A phenylalanine on a strand, flanked by a short helix and loops rich in polar residues, marks this site on a NUDIX domain-containing protein from an unclassified Micromonospora. The binder is a nanobody, numbered sequentially along its chain. Every structure and binding outcome here is computed, and nothing has been measured.

Target: MTRVRAAAGVLLRDQTGRVLLVHPVYKDVWEVPGATVEPDESPADACTREIREELGLSIPAGALLCVDWVPASPPWDGGLMFVFDGGVLTADQIAAMRLCPDELDGFQFVEPGRLDEVLIPDWLGGSP

Starting binder: EVQLVESGGGLVQAGGSLRLSCAASGSLSDVYIAGWYRQAPGKQRVVVASIHDNGTTNYSNSVKGRFTISRDNAKNTVYLQMNSLKPEDTAVYYCWLLRKSGNNYWGQGTQVTVSS

The predicted pose of the binder on its target:
Amino acid sequence: MTRVRAAAGVLLRDQTGRVLLVHPVYKDVWEVPGATVEPDESPADACTREIREELGLSIPAGALLCVDWVPASPPWDGGLMFVFDGGVLTADQIAAMRLCPDELDGFQFVEPGRLDEVLIPDWLGGSP
Amino acid sequence: EVQLVESGGGLVQAGGSLRLSCAASGSLSDVYIAGWYRQAPGKQRVVVASIHDNGTTNYSNSVKGRFTISRDNAKNTVYLQMNSLKPEDTAVYYCWLLRKSGNNYWGQGTQVTVSS
């Protein structure tokens, strides 16, 4: 039986149409907010949990946008990444956003046409 | 650290105009979004207007067409031009900035009172 790790990420946009990326304190990459799926947890539930834990926001996971195989790259063991639509953040939600300082040291909103310049493209799969 | 100082508030008759200024003690170059909030007595603080780093602006329906937010990066200042003021615009107005680092900054507020 094949066993793989799973992670869940969320695509959140601002009112200008730019995509939220976060910068983890433990690696020098920009990525969508996301977390490893825990035991007995669906990818959608992991997405909702991560939005609450890392950003301080209560936003349910929307439609599943894509699933991609992400090869091992320490500390990531390799596995499947499930990316959900998180919708558009309002100014009030952005003002309420609280980055967890133990996990994240910054954020940026990036125009969709520039995502390939900022992200590690492999984990986005078919490119949104 | 950034300190925000609002000015330009005061008492004005209905139909009048005021211009609020929010002077930042530091550069606005790394500010993702700036905005103005207001809080009427006994009410929650609510967003009035916001301006993104790319110049895009957003307004609440209650002020759209009457208020204009702008920013001047050379002066490190965010403005709110308030025209056609109404008694329901009476509130304490707060300046707000969010840096790309995730840090929020709020001013101490300036009172705007619109008399009929």

Initially, the binder's Y32 hydrogen-bonds to target D14 and lies against I94, F107 and F109, while binder D53 forms a salt bridge with target R18. Edits always change the binder, and each design is compared with the reference, the best design so far.

What is H52Y, in CDR2, likely to do to binding? It likely enhances it. Histidine rests against target D14 and T16. Tyrosine keeps both contacts and also packs against and hydrogen-bonds to Q15, so its longer reach probably suits this polar loop. This becomes the reference.

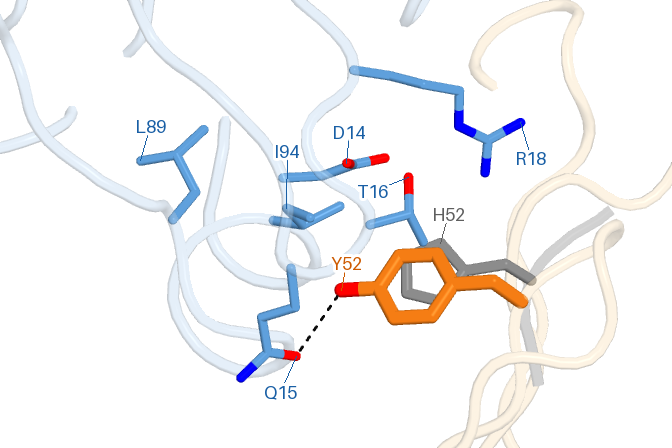
H52Y near target D14, Q15 and T16, with the old side chain gray, the new one orange and target residues blue. Dashes in these pictures mark polar contacts in a single prediction; the text goes by what most predictions agree on, which may be fewer bonds.

If Y32F in CDR1 and N58D in CDR2 were the only differences from the reference, would binding stay the same? No, it is predicted to fall sharply, with no reliable placement of the binder. Phenylalanine lacks the hydroxyl that bonds to target D14, a plausible cause, but N58D also puts a charge beside target Q15.

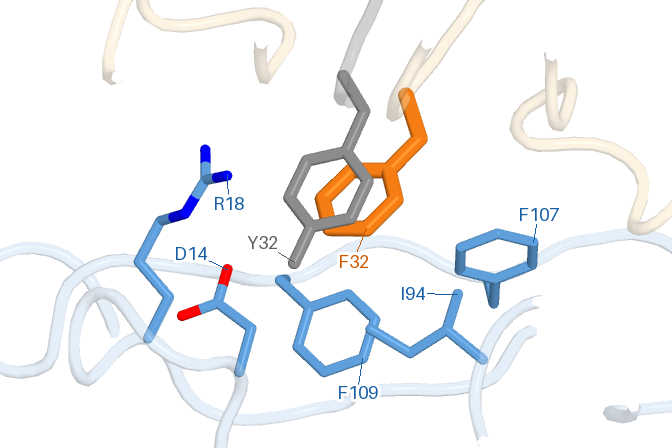
Y32F beside target D14, I94, F107 and F109.

Tell me what Y52F with G102M in CDR3 does to affinity. The pair lowers predicted affinity. Phenylalanine keeps the packing but loses the hydrogen bond to target Q15. Methionine gains contact with target F107 while binder L98 loses it, so the added bulk may merely displace a neighbor.

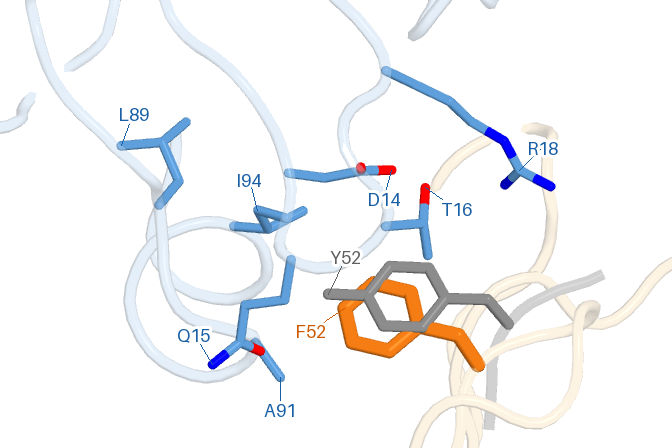
Y52F beside target D14, Q15 and T16.

What is K100G, in CDR3, likely to do to binding? Likely next to nothing. Lysine hardly reaches target F107, whereas glycine makes a backbone hydrogen bond with it. Binder Y37 loses its bond to the backbone of target A91, perhaps offsetting the gain. The reference stays.

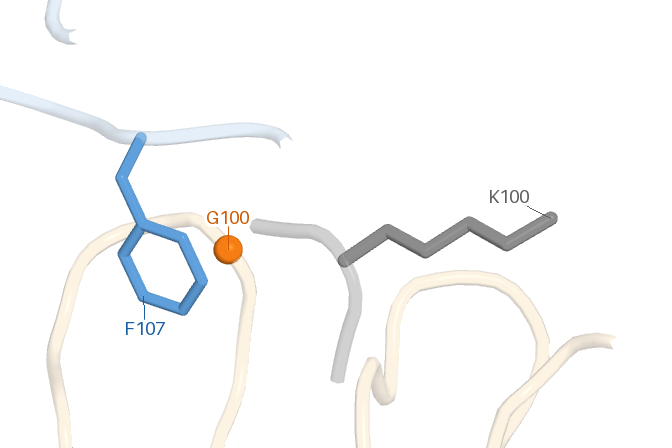
K100G beside target F107.

With Y32E and, in CDR2, S50T, would binding hold steady? No, a steep drop is predicted, and the pose becomes uncertain. Glutamate removes the ring lying on target I94 and F109 and brings negative charge toward D14. That seems the likelier culprit, since binder S50 only grazes the target, but the edits are not separated.

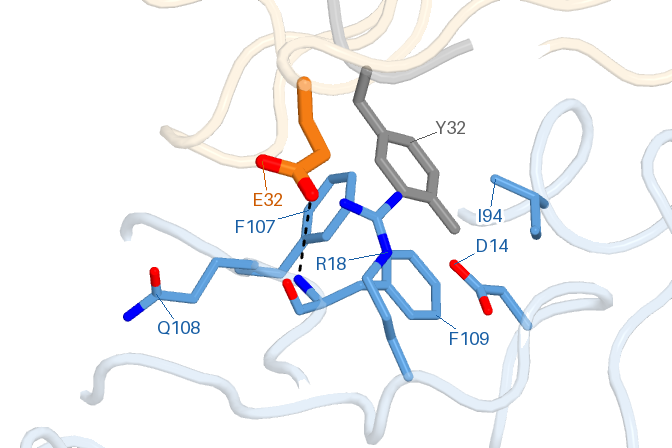
Y32E among target D14, R18, I94 and F109.

Tell me how R99Y and G102L, both in CDR3, affect affinity. They raise it in the prediction. Neither residue at binder position 99 makes a lasting contact. Leucine at 102 covers target M97 and F107, which glycine scarcely could, and binder L98 shifts from F107 to I94. Extra hydrophobic burial may help, though an indirect effect of R99Y is possible. Both edits enter the reference.

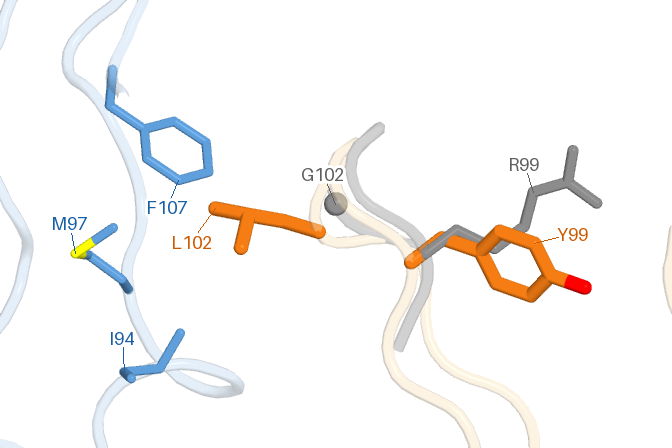
G102L and R99Y with target I94, M97 and F107, the old binder laid onto the new pose.

What are D53E in CDR2 and N104H in CDR3 likely to do to binding? They likely diminish it. Glutamate preserves the salt bridge to target R18, and histidine brushes target A95 where asparagine had no stable partner. These contacts do not explain the decline.

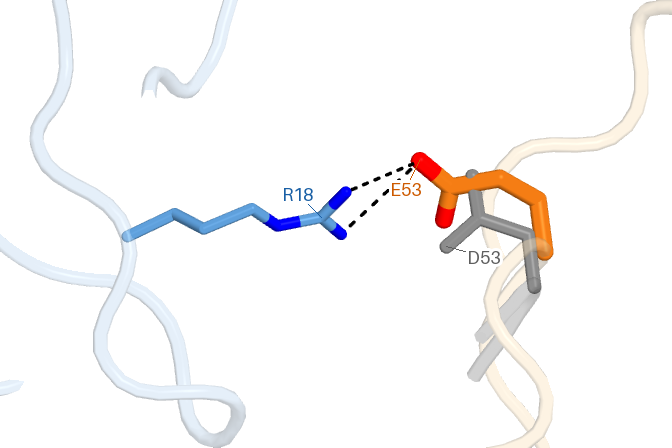
D53E beside target R18.

If Y52S and the CDR3 edit W96I were the only changes, would binding be unchanged? No, it is expected to decrease greatly, and no convincing complex emerges. Serine is probably too short to cover the target's D14–T16 loop, and isoleucine gives up tryptophan's broad face against helix residues A91 and A95. Either loss could be responsible.

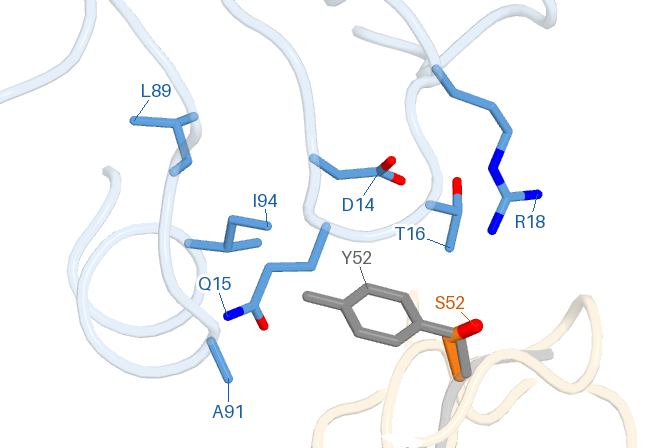
Y52S near target D14, Q15 and T16, the variant laid onto the earlier design's pose.

Tell me what L98F and L102G, in CDR3, do to affinity. Computed affinity rises. Phenylalanine retains leucine's contacts with target I94 and A95 and extends to M97 and F107, the surface that binder position 102 vacates. One ring seemingly does the work of both leucines. Binder N104 also gains a hydrogen bond to the backbone of target A95. This design is the new reference.

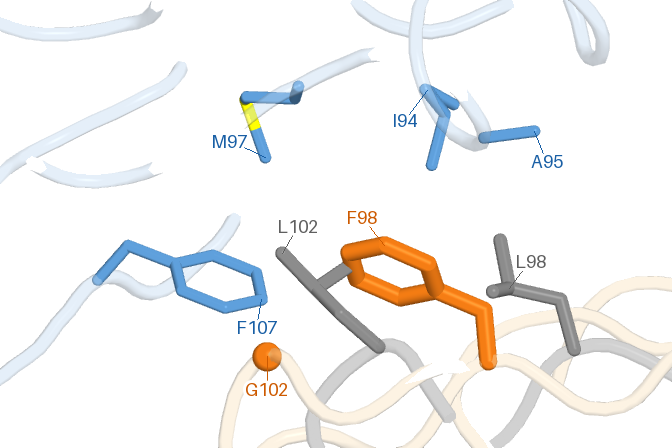
L98F and L102G by target I94, A95, M97 and F107.

What are T56V in CDR2 and F98K likely to do to binding? They likely weaken it. Valine touches target T16 just as threonine does. Lysine hydrogen-bonds to the backbones of target I94 and M97 but gives up packing on A95 and M97. Burying a charge in this greasy patch may cost more than those bonds return, though T56V could contribute.

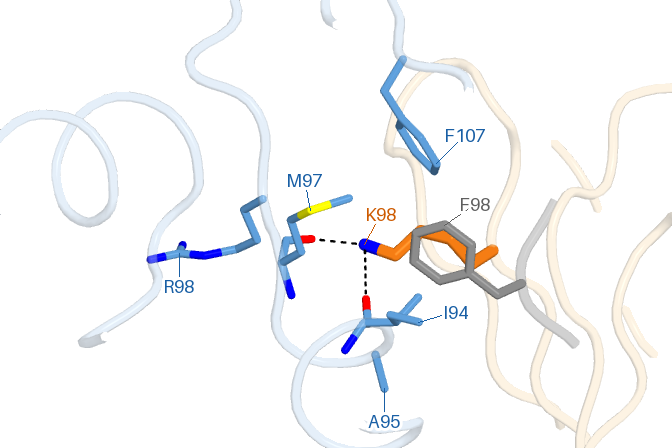
F98K among target I94, A95, M97 and F107.

Would binding stay the same with Y52F and D53N? No, it is predicted to decrease. Position 52 loses its hydrogen bond to target Q15 and its contact with I94. Neutral asparagine turns the salt bridge with target R18 into an ordinary hydrogen bond. Both changes plausibly loosen CDR2's hold.

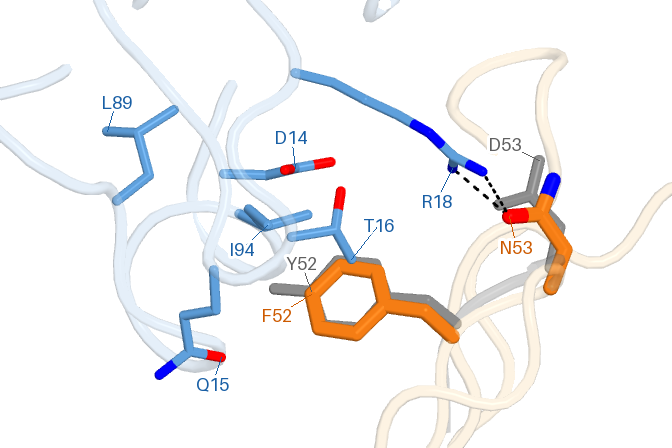
Y52F and D53N near target Q15, T16, R18 and I94.

Tell me what I33L in CDR1, together with F98L, K100S and N104G, does to affinity. The set lowers modelled affinity substantially. Leucine at 33 adds contact with target I94, and serine makes a backbone bond with F107. However, position 98 keeps only F107, and glycine at 104 loses the bond to target A95. CDR3's thinner grip on the helix may explain the drop.

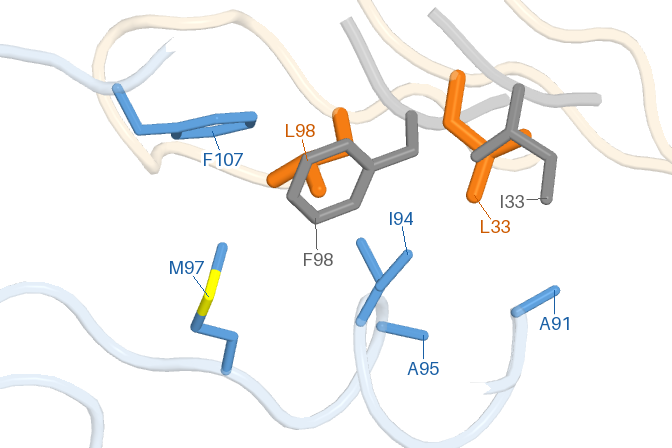
F98L and I33L by target A91, I94, A95, M97 and F107.

What are F98L and N104H likely to do to binding? They likely enhance it. Leucine again keeps only target F107, but histidine now packs against target A95 and R98 and hydrogen-bonds to R98 and the backbone of M97. Binder K100 regains its backbone bond with F107. Histidine made little contact when paired with D53E, so its value probably depends on the surrounding residues. The reference takes both edits.

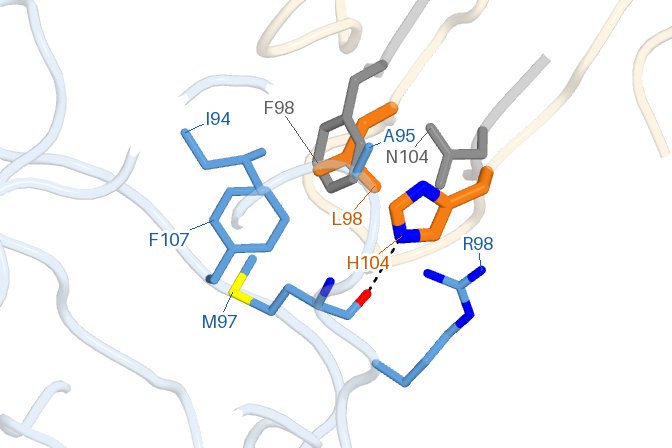
F98L and N104H by target A95, M97, R98 and F107.

If Y52D, T56P, L98I and Y99D were the only differences, would binding be maintained? No, a large loss is predicted, with no dependable pose. Aspartate at 52 puts negative charge near target D14, proline may distort CDR2 beside T16, and the other edits alter CDR3's shape and charge near F107. The blame cannot be assigned to any one.

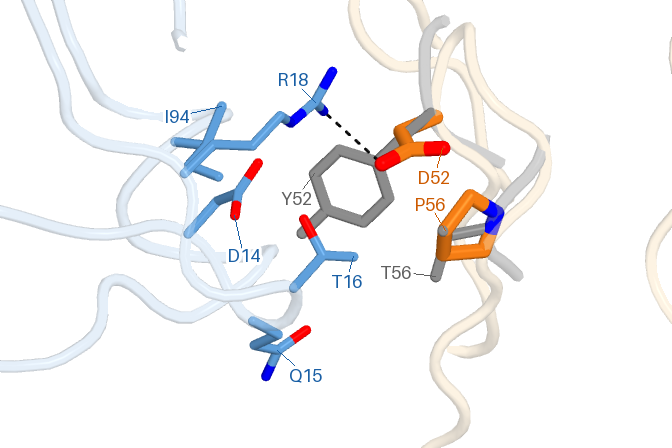
Y52D and T56P near target D14, Q15 and T16.

Tell me what Y52L, N58D, K100G and the CDR3 edit N103K do to affinity. Together they raise predicted affinity. Leucine and aspartate both touch target Q15 without their predecessors' hydrogen bonds, and binder T56 joins them there. Glycine keeps the backbone bond with target F107, and position 103 has no steady partner before or after. The contacts leave the gain unexplained, but bonding to Q15 is evidently dispensable, and N58D's tolerance here points to Y32F in the earlier pairing. This becomes the reference.

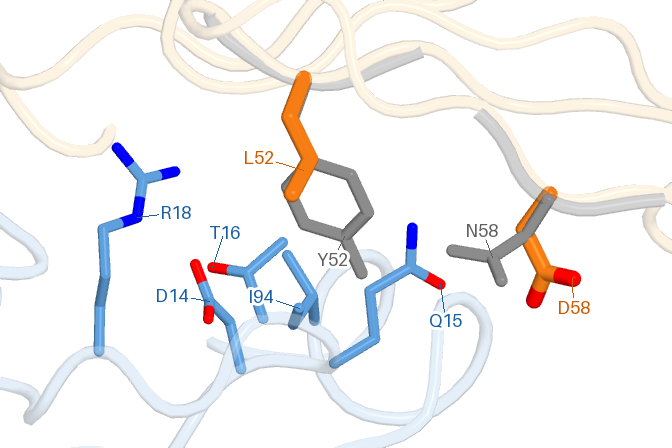
Y52L and N58D near target D14, Q15 and T16.

What are G100A and G102R likely to do to binding? They likely diminish it severely, leaving the binder without a credible position. Glycine at 100 bonds to target F107 through its backbone, but lysine and serine also managed that, so alanine is the weaker suspect. Arginine may be too long and charged beside target L99 and F107, though neither edit is tested alone.

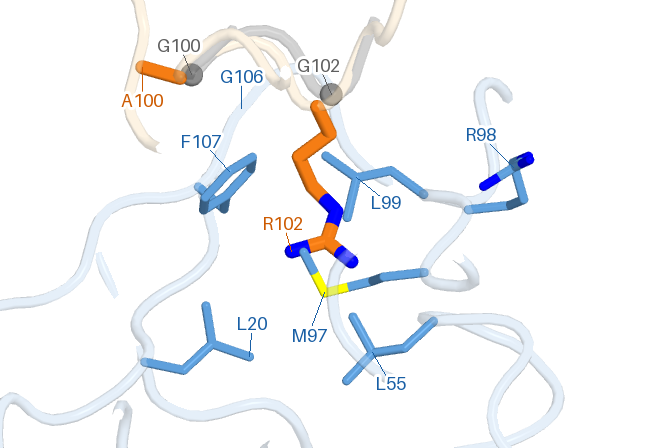
G102R and G100A near target M97, L99 and F107, the variant laid onto the earlier design's pose.

The best design overall carries H52L, N58D, R99Y, K100G, N103K and N104H. It has a confidently modelled interface and is predicted to bind far better than the starting nanobody.

Final binder: EVQLVESGGGLVQAGGSLRLSCAASGSLSDVYIAGWYRQAPGKQRVVVASILDNGTTDYSNSVKGRFTISRDNAKNTVYLQMNSLKPEDTAVYYCWLLYGSGKHYWGQGTQVTVSS

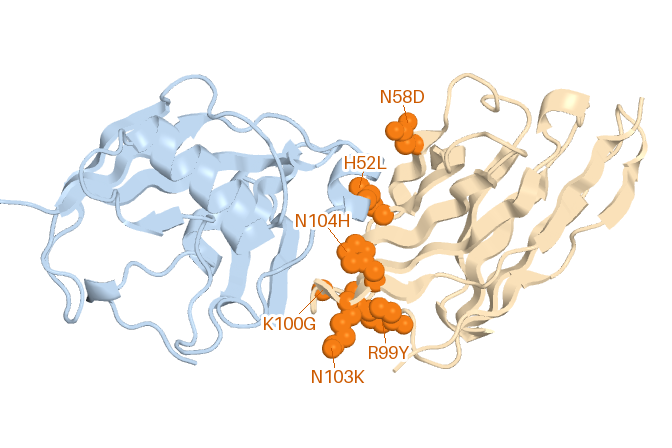
The final complex, with the target pale blue, the binder pale orange and side chains that differ from the start as orange spheres.

The predictions favor a binder that covers the target's hydrophobic patch and pairs with its polar rim. Tyrosine at binder position 32 serves both purposes, packing on target I94, F107 and F109 while bonding to D14. Binder D53 answers target R18, and framework Y37 bonds to target D92. Position 52 suits tyrosine or, with accompanying edits, leucine against target Q15. In CDR3, the favored arrangement is W96 on the target helix, leucine or phenylalanine at 98 against F107, a backbone bond from position 100 to F107, and, alongside binder L98, histidine at 104 reaching target M97 and R98.

The predictions disfavor designs that replace binder Y32, W96 or D53, put serine, aspartate or phenylalanine at 52, or bring positive charge to 98 or 102. Those changes all came with other edits, so each warning is an inference.